# Reading a nanobody interface on a bacterial cupin

The surface this nanobody covers is a patchwork of strands and loops, with charged, polar and nonpolar side chains. It belongs to the target, a bacterial Cupin 2 conserved barrel domain protein.

Target sequence: MNIKELHTQEKPVSATSLFKSELGNATAIQILQGEKLKEHITKTPALLICVEGEVIFENEKGIKETLLSGDFVNIEPMVKHWVVGTIESQLILIK

Starting nanobody: QVQLVESGGGMVQPGGSLRLSCAASGFDIDDYYMSWVRRAPGKGPEWVSDIELIDGDTWYADSVKGRFTISRDNAKNTLYLQMNSLKPEDTALYYCARIEYRLGGTRYHWGQGTQVTVSS

A model of the two together, with the target as the first chain:
């Protein structure tokens, strides 16, 4: 199964559970071209992996990273961040 | 227009249970960090619980952990707080809040609140 197939609705940003256990979880995130996962925080460390496409990750501390397929970024807890899809993109968020 | 309408409050004996509801309109609740905050008589606001946007991770104040459960129903666009094993100290006006983490400062949208009274 391809992670793209997990998103059954046309949403600007779609999230679906990919894996969940007592010790951690993975979420599949789809961002459509030109759309934005808006400013927010996480309370735990997280890992964002770009599987397909291109996104720009930014945070309030001035980090700005372009993520292509295979690229990743560590998300610092309690720091405001946002993600823009320059093209339709498939991401995995691990916590 | 952003609106949050709380309901489900009332009077209950110690050890009892209540479920609060917060009906949201003008936005989708799974797109925002949502919160329950309470205000006891003569006190400032006290954070109770959060549910994170998108993946729905939940967080609780130590004073309510194990007794209260935050949840949401995205199809009904409604946030819930299940309150079990209620204590007199839980008596407060309970607010539902939408949180926006903006670069210029965090913005809150509040409901009018629903009163919970725990007494013999």
């Amino acid at each position: 199964m391809n992670i793209k197939e997990l998103h059954t609705q046309e949403k600007p940003v779609s999230a679906t559970s990919l894996f969940k256990s007592e010790l951690g979880n993975a979420t599949a995130i789809q961002i459509l071209q030109g759309e934005k996962l808006k400013e927010h925080i996480t309370k735990t460390p997280a890992l964002l992996i770009c599987v397909e496409g291109e996104v720009i990750f930014e945070n309030e501390k001035g980090i700005k990273e372009t993520l292509l397929s295979g690229d990743f970024v560590n998300i610092e807890p309690m720091v405001k961040h946002w993600v823009v899809g320059t093209i339709e993109s498939q991401l995995i968020l691990i916590k | 227009q952003v609106q949050l309408v709380e309901s489900g409050g009332g009077m209950v004996q110690p050890g009892g249970s209540l479920r609060l509801s917060c009906a949201a309109s003008g936005f989708d609740i799974d797109d925002y960090y949502m919160s329950w905050v309470r205000r006891a008589p003569g006190k400032g606001p006290e954070w109770v619980s959060d549910i994170e946007l998108i993946d729905g991770d939940t967080w609780y104040a130590d004073s309510v952990k194990g007794r209260f459960t935050i949840s949401r129903d995205n199809a009904k666009n409604t946030l819930y707080l299940q309150m079990n094993s209620l204590k007199p100290e839980d008596t407060a006006l309970y607010y539902c809040a939408r949180i926006e983490y903006r670069l210029g400062g965090t913005r809150y949208h509040w409901g009018q609140g629903t009163q919970v009274t725990v007494s013999s």

All structures and binding effects here come from computation, not from measurement. Residues are numbered sequentially along each chain, not by an antibody scheme. Each step makes a mutation in the template, the best binder so far, and is judged against it.

## 1. R102P

In the binder's CDR3, Arg102 makes a backbone hydrogen bond to target Lys80. What happens with proline in its place?

The mutation is predicted to be advantageous and enters the template. The backbone bond survives, binder Gly105 gains one to Lys80, and binder Tyr33 bonds to the backbone of target Ile41, although binder Leu103 leaves target Glu60. Proline may steady the loop while removing a positive charge near a lysine.

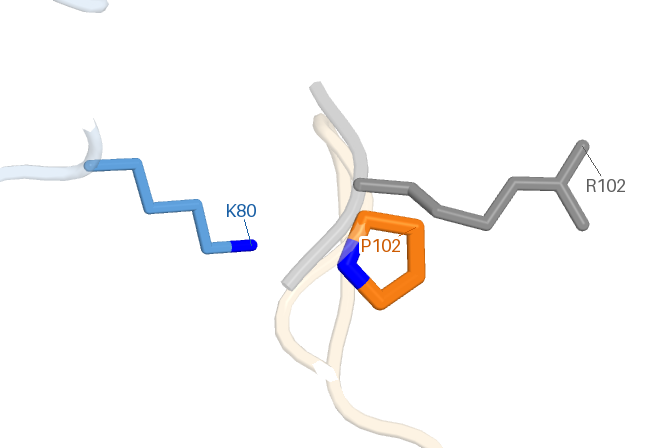
R102P beside target Lys80, with the old side chain gray, the new one orange and target residues blue. In every panel, a dashed line is a polar contact in that particular model; the text counts only contacts that most of the models share.

## 2. D55E

Asp55 in CDR2 rests against target Thr27 and forms a salt bridge with target Lys95. Does a longer acid change anything?

Predicted binding is about the same, so the template stays. Glutamate keeps both interactions, while binder Ile54 loses touch with target Ile29. The site apparently allows some latitude in length.

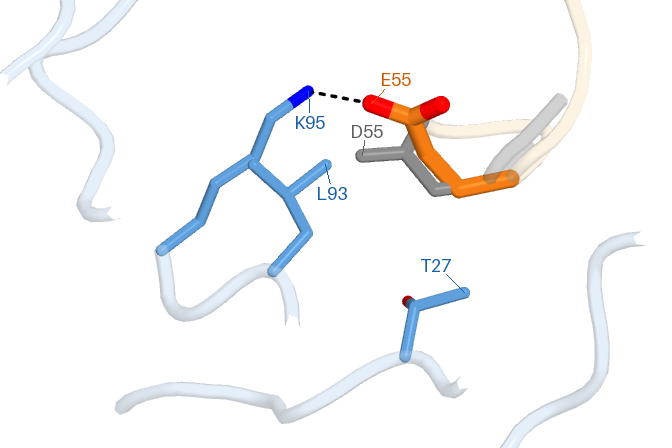
D55E with target Thr27, Leu93 and Lys95.

## 3. Y32I

Tyr32 in CDR1 lies against target Lys38. How does isoleucine compare with the ring?

Predicted binding is weaker. Isoleucine only grazes Lys38, and binder Tyr33 loses its hydrogen bond and packing with target Ile41, though binder Glu52 gains a bond to the backbone of target Lys43. The ring may help position its neighbor.

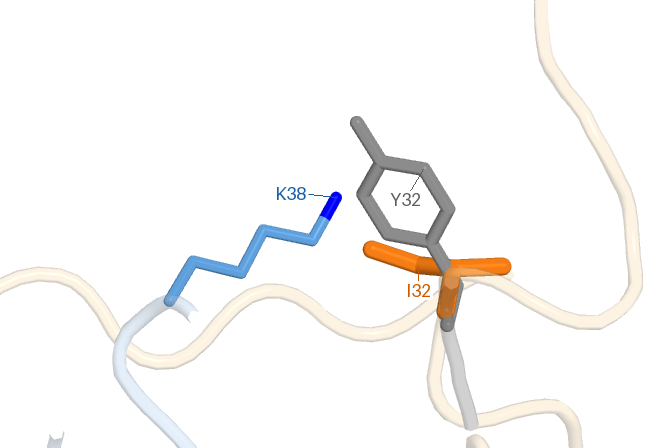
Y32I next to target Lys38.

## 4. Y33I

Tyr33, also in CDR1, hydrogen-bonds to the backbone of target Ile41 and presses against Ile41 and Lys43. What does isoleucine do here?

It is predicted to be damaging. Little contact with Ile41 remains, and binder Leu103 comes away from target Lys80. Isoleucine is shorter and has no side-chain hydrogen-bond donor, which probably explains the loss.

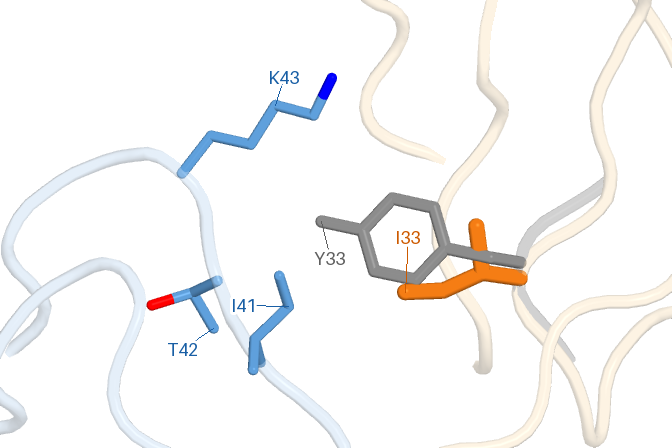
Y33I with target Ile41, Thr42 and Lys43.

## 5. W59N

The binder's Trp59, in CDR2, covers target Lys43 and Thr44. Would a small amide suit these polar residues?

The change weakens predicted binding. Asparagine reaches Lys43 but not Thr44. Binder Glu52 gains a bond to the Lys43 backbone, and binder Ile54 trades target Ala15 for His40. Even polar residues have carbon surfaces, which a broad ring likely covers better.

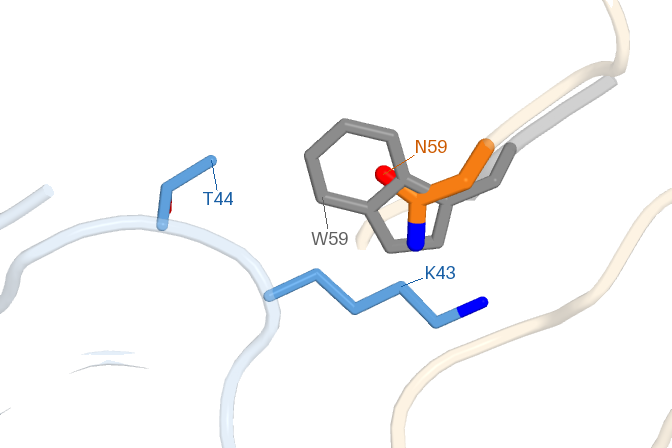
W59N beside target Lys43 and Thr44.

## 6. I54K

Ile54 in CDR2 sits among target Ala15, Ile29 and Leu37, all on strands. What follows if it becomes lysine?

Predicted binding is far weaker, and the nanobody has no reliable placement on the target. A plausible cause is the cost of bringing a charge out of water into a nonpolar patch.

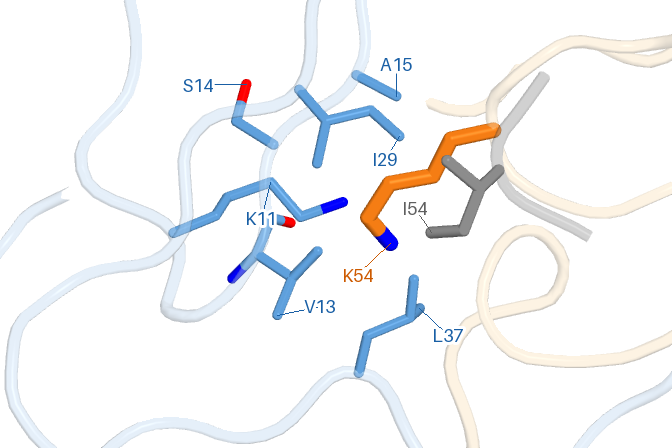
I54K laid onto the template's pose, near target Ala15, Ile29 and Leu37.

## 7. D50E

Asp50 in CDR2 forms a salt bridge with target Lys43. What does an extra methylene group bring?

In this template it is predicted to be damaging. The bridge is lost, with glutamate scarcely meeting Lys43, and binder Ile54 moves from target Ala15 to His40. The charge is unchanged, so the difficulty seems to be geometric.

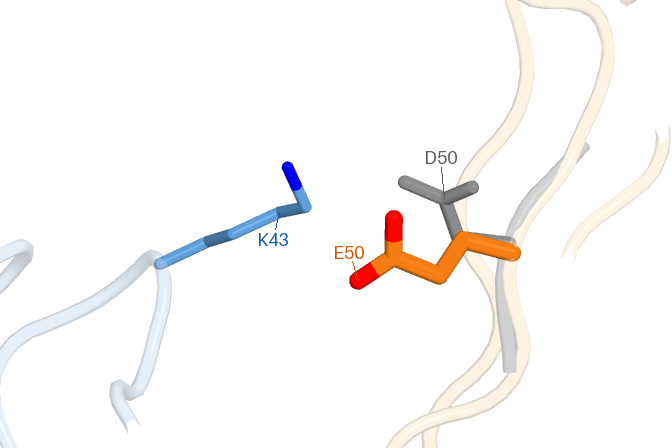
D50E beside target Lys43.

## 8. Y101E

Tyr101 in CDR3 nestles against target His40, Ile41 and Lys80. With a lysine so close, how does glutamate fare?

The mutation is predicted to be severely damaging, leaving no dependable model of the complex. Any attraction to Lys80 apparently fails to replace the ring's packing.

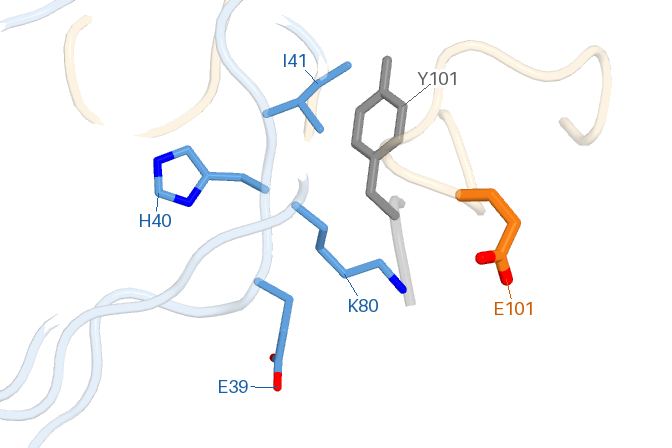
Y101E with target Glu39, His40, Ile41 and Lys80.

## 9. Y33W

Return to binder Tyr33, which touches target Ile41 and Lys43 and bonds to the Ile41 backbone. What if its ring grows into tryptophan's?

Predicted binding is far stronger, and this variant becomes the template. Tryptophan keeps those interactions and adds target Thr42, although binder Asp30 loses its salt bridge to target Lys11 and binder Asp55 leaves target Thr27. The indole probably covers this loop more fully while still donating a hydrogen bond.

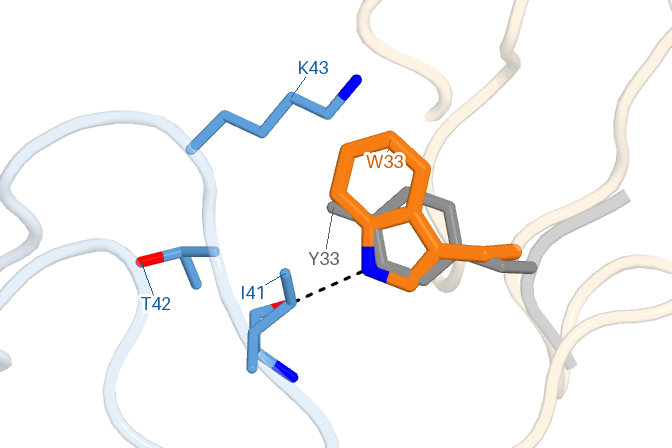
Y33W against target Ile41, Thr42 and Lys43.

## 10. D55R

Binder Asp55 now lies against target Lys95 and pairs with its charge. How does the site respond to arginine?

Predicted binding becomes much weaker, and the binder's position is uncertain. Since glutamate is tolerated here, the likely trouble is charge reversal, which turns attraction to Lys95 into repulsion.

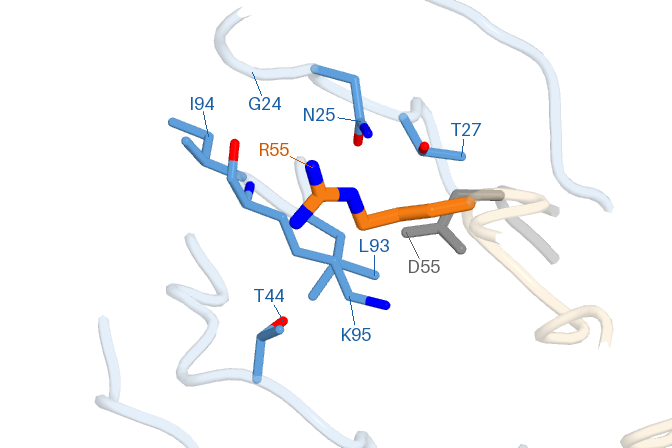
D55R laid onto the template's pose, near target Asn25, Thr27 and Lys95.

## 11. P102D

Binder Pro102 holds target Lys80 through a backbone hydrogen bond. What comes of offering that lysine an aspartate?

The swap is predicted to be highly damaging. The bond persists, while binder Asp31 loses its backbone bond to target Lys38 and binder Asp30 regains target Lys11. Arginine, proline and aspartate all bond to Lys80, so that contact cannot explain their ranking; proline's restraint of the loop might.

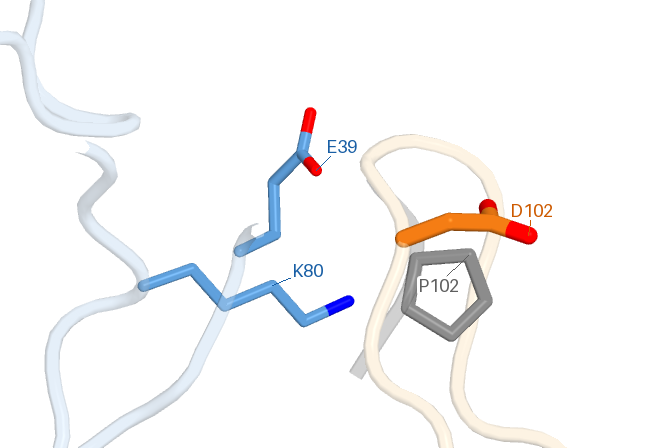
P102D with target Glu39 and Lys80.

## 12. W33D

Binder Trp33 spans target Ile41, Thr42 and Lys43 and bonds to the Ile41 backbone. Could aspartate make use of the lysine instead?

No, predicted binding is far weaker. Aspartate makes no lasting contact with the target. Elsewhere, binder Asp30 and Asp55 regain target Lys11 and Thr27 respectively, and binder Ile54 swaps target Ala15 for His40. Together with isoleucine's result, this suggests a need for a large ring bearing a donor.

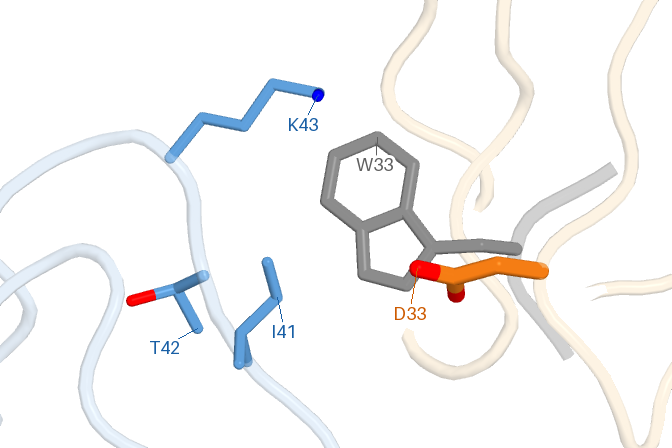
W33D beside target Ile41, Thr42 and Lys43.

## 13. E52R

Glu52 in CDR2 also forms a salt bridge with target Lys95. What is the effect of arginine at this position?

It is predicted to be very damaging, and no trustworthy bound arrangement emerges. A bulky positive group probably repels Lys95, and perhaps nearby target Lys43 too.

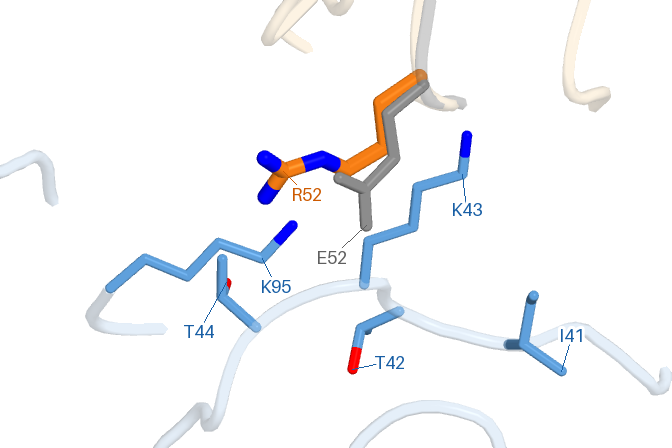
E52R laid onto the template's pose, near target Thr42, Lys43 and Lys95.

## 14. L103I

Leu103 in CDR3 touches target Glu39, Lys80 and Trp82. Does it matter where the side chain branches?

It does: predicted binding is weaker with isoleucine, which retains only Trp82. Binder Asp31 also loses its bond to target Lys38, while binder Asp30 recovers target Lys11. Branching closer to the backbone seems to fit this surface less well.

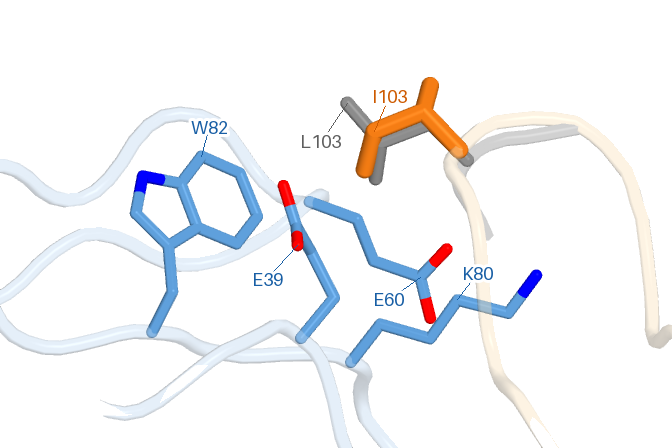
L103I with target Glu39, Glu60, Lys80 and Trp82.

## 15. I54R

In the current template, binder Ile54 contacts target Ala15, Thr27 and Leu37. Does arginine behave differently from lysine here?

It too is predicted to be severely damaging, with no settled docking. The shared result suggests that this largely nonpolar patch disfavors long, positively charged side chains.

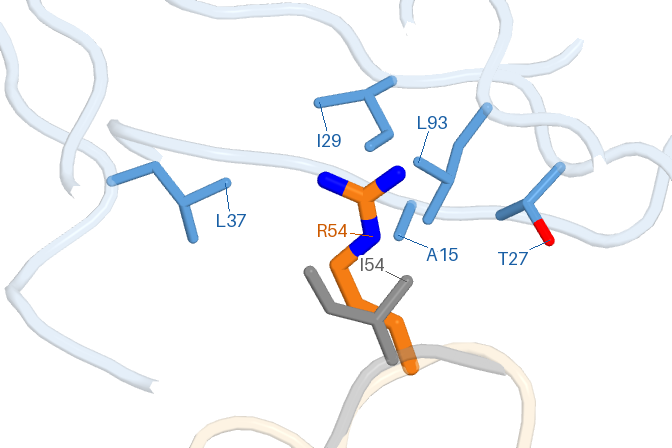
I54R laid onto the template's pose, among target Ala15, Thr27, Ile29, Leu37 and Leu93.

## 16. L53S

Leu53 in CDR2 leans on target His40. Serine could in principle hydrogen-bond to a histidine, so how does it do?

Predicted binding is much weaker, and the complex cannot be modelled with confidence. Leucine's nonpolar bulk against the histidine ring is probably what serine fails to supply.

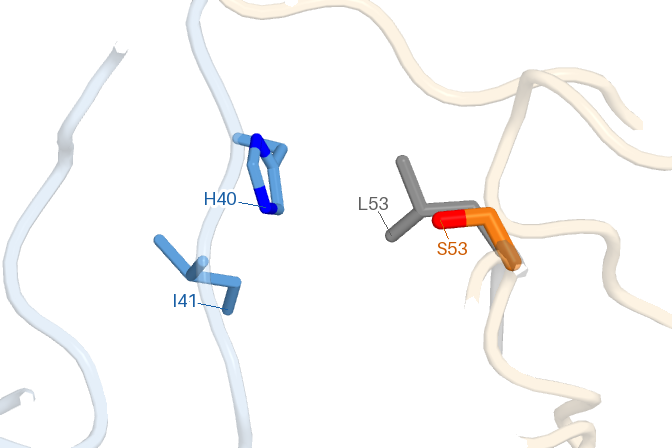
L53S laid onto the template's pose, beside target His40 and Ile41.

## 17. Y101Q

Binder Tyr101 still rests on target His40, Ile41 and Lys80. What about glutamine, the neutral relative of glutamate?

This mutation is also predicted to be highly damaging. Glutamine touches the same residues and even bonds to the Ile41 backbone, but the binder shifts and its Asp31 loses the bond to target Lys38. The rigid ring may set an orientation that a flexible chain cannot hold.

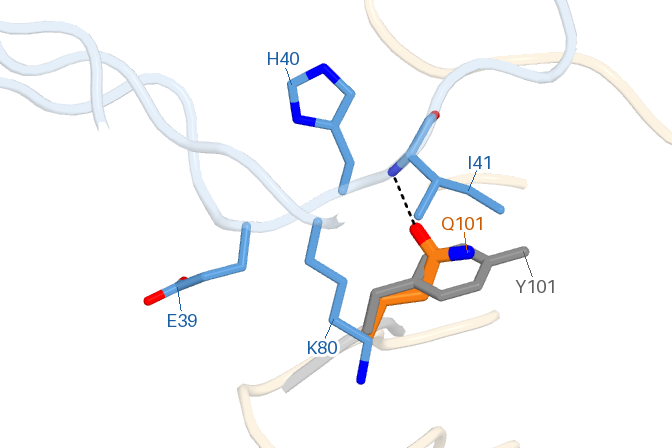
Y101Q with target Glu39, His40, Ile41 and Lys80.

## 18. D31I

Asp31 in CDR1 makes a backbone hydrogen bond to target Lys38. What happens when nonpolar isoleucine takes over?

Predicted binding is stronger, and the mutation joins the template. Isoleucine settles against target Val13, and binder Ile54 gains target Leu93. The bond to Lys38 goes, as does binder Tyr32's contact with it, so the new hydrophobic packing appears to outweigh both.

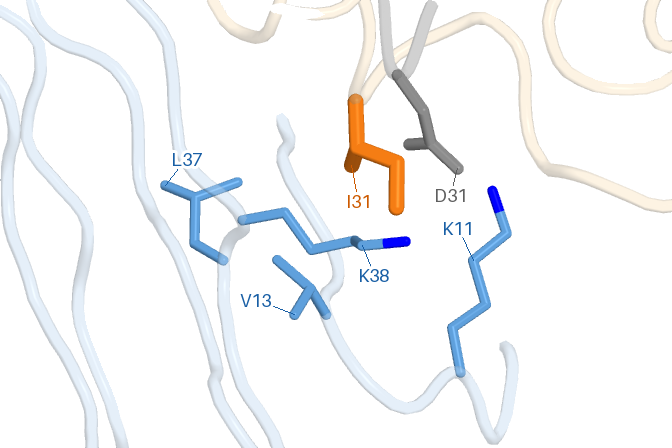
D31I with target Lys11, Val13, Leu37 and Lys38.

## 19. D50E

Binder Asp50 still pairs with target Lys43, but the template has acquired Y33W/D31I since step 7. Does glutamate give the same answer now?

This time it is predicted to be tolerated, with no clear gain, and the template keeps aspartate. Glutamate now preserves the salt bridge. The altered surroundings may accommodate its length, though neither intervening mutation can be singled out.

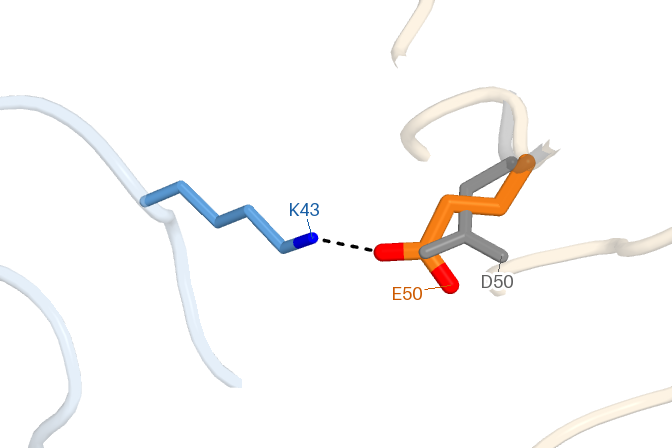
D50E in the later template, beside target Lys43.

## What this target wants from a binder

The best design carries D31I/Y33W/R102P. Its predicted binding is far stronger than the starting nanobody's, and its interface is modelled with confidence.

Final sequence: QVQLVESGGGMVQPGGSLRLSCAASGFDIDIYWMSWVRRAPGKGPEWVSDIELIDGDTWYADSVKGRFTISRDNAKNTLYLQMNSLKPEDTALYYCARIEYPLGGTRYHWGQGTQVTVSS

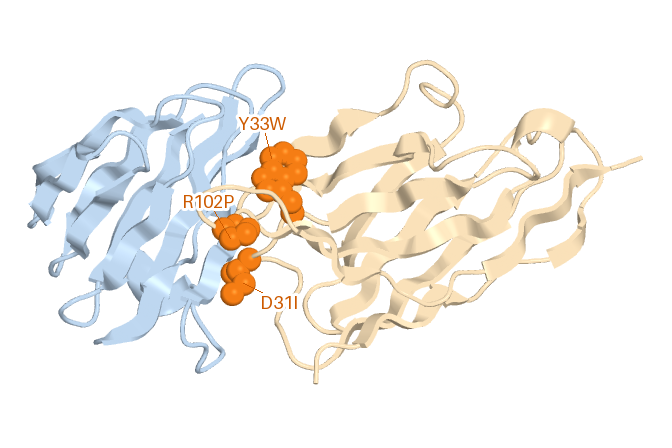
The final complex, with the target pale blue, the binder pale orange and the side chains that differ from the start as orange spheres.

Along the target loop from His40 to Thr44, the predictions favor large binder side chains: tryptophan at 33, bonding to the Ile41 backbone, tryptophan at 59, tyrosine at 101 and leucine at 53. On the strands they favor nonpolar packing, with binder Ile31 on target Val13 and binder Ile54 among target Ala15, Thr27, Ile29, Leu37 and Leu93.

They also favor acids at binder position 50, facing target Lys43, and at 52 and 55, facing target Lys95. Aspartate is the safer choice at 50, while either acid serves at 55. In CDR3, proline is preferred at 102, where it and Gly105 make backbone bonds to target Lys80, and leucine at 103 fits against target Lys80 and Trp82.

The predictions argue against positive charges at binder positions 52, 54 and 55, against shrinking Leu53, and against trading interface rings for smaller side chains. A nearby target lysine is not reason enough to add an acid: at 33, 101 and 102, doing so makes predicted binding far weaker.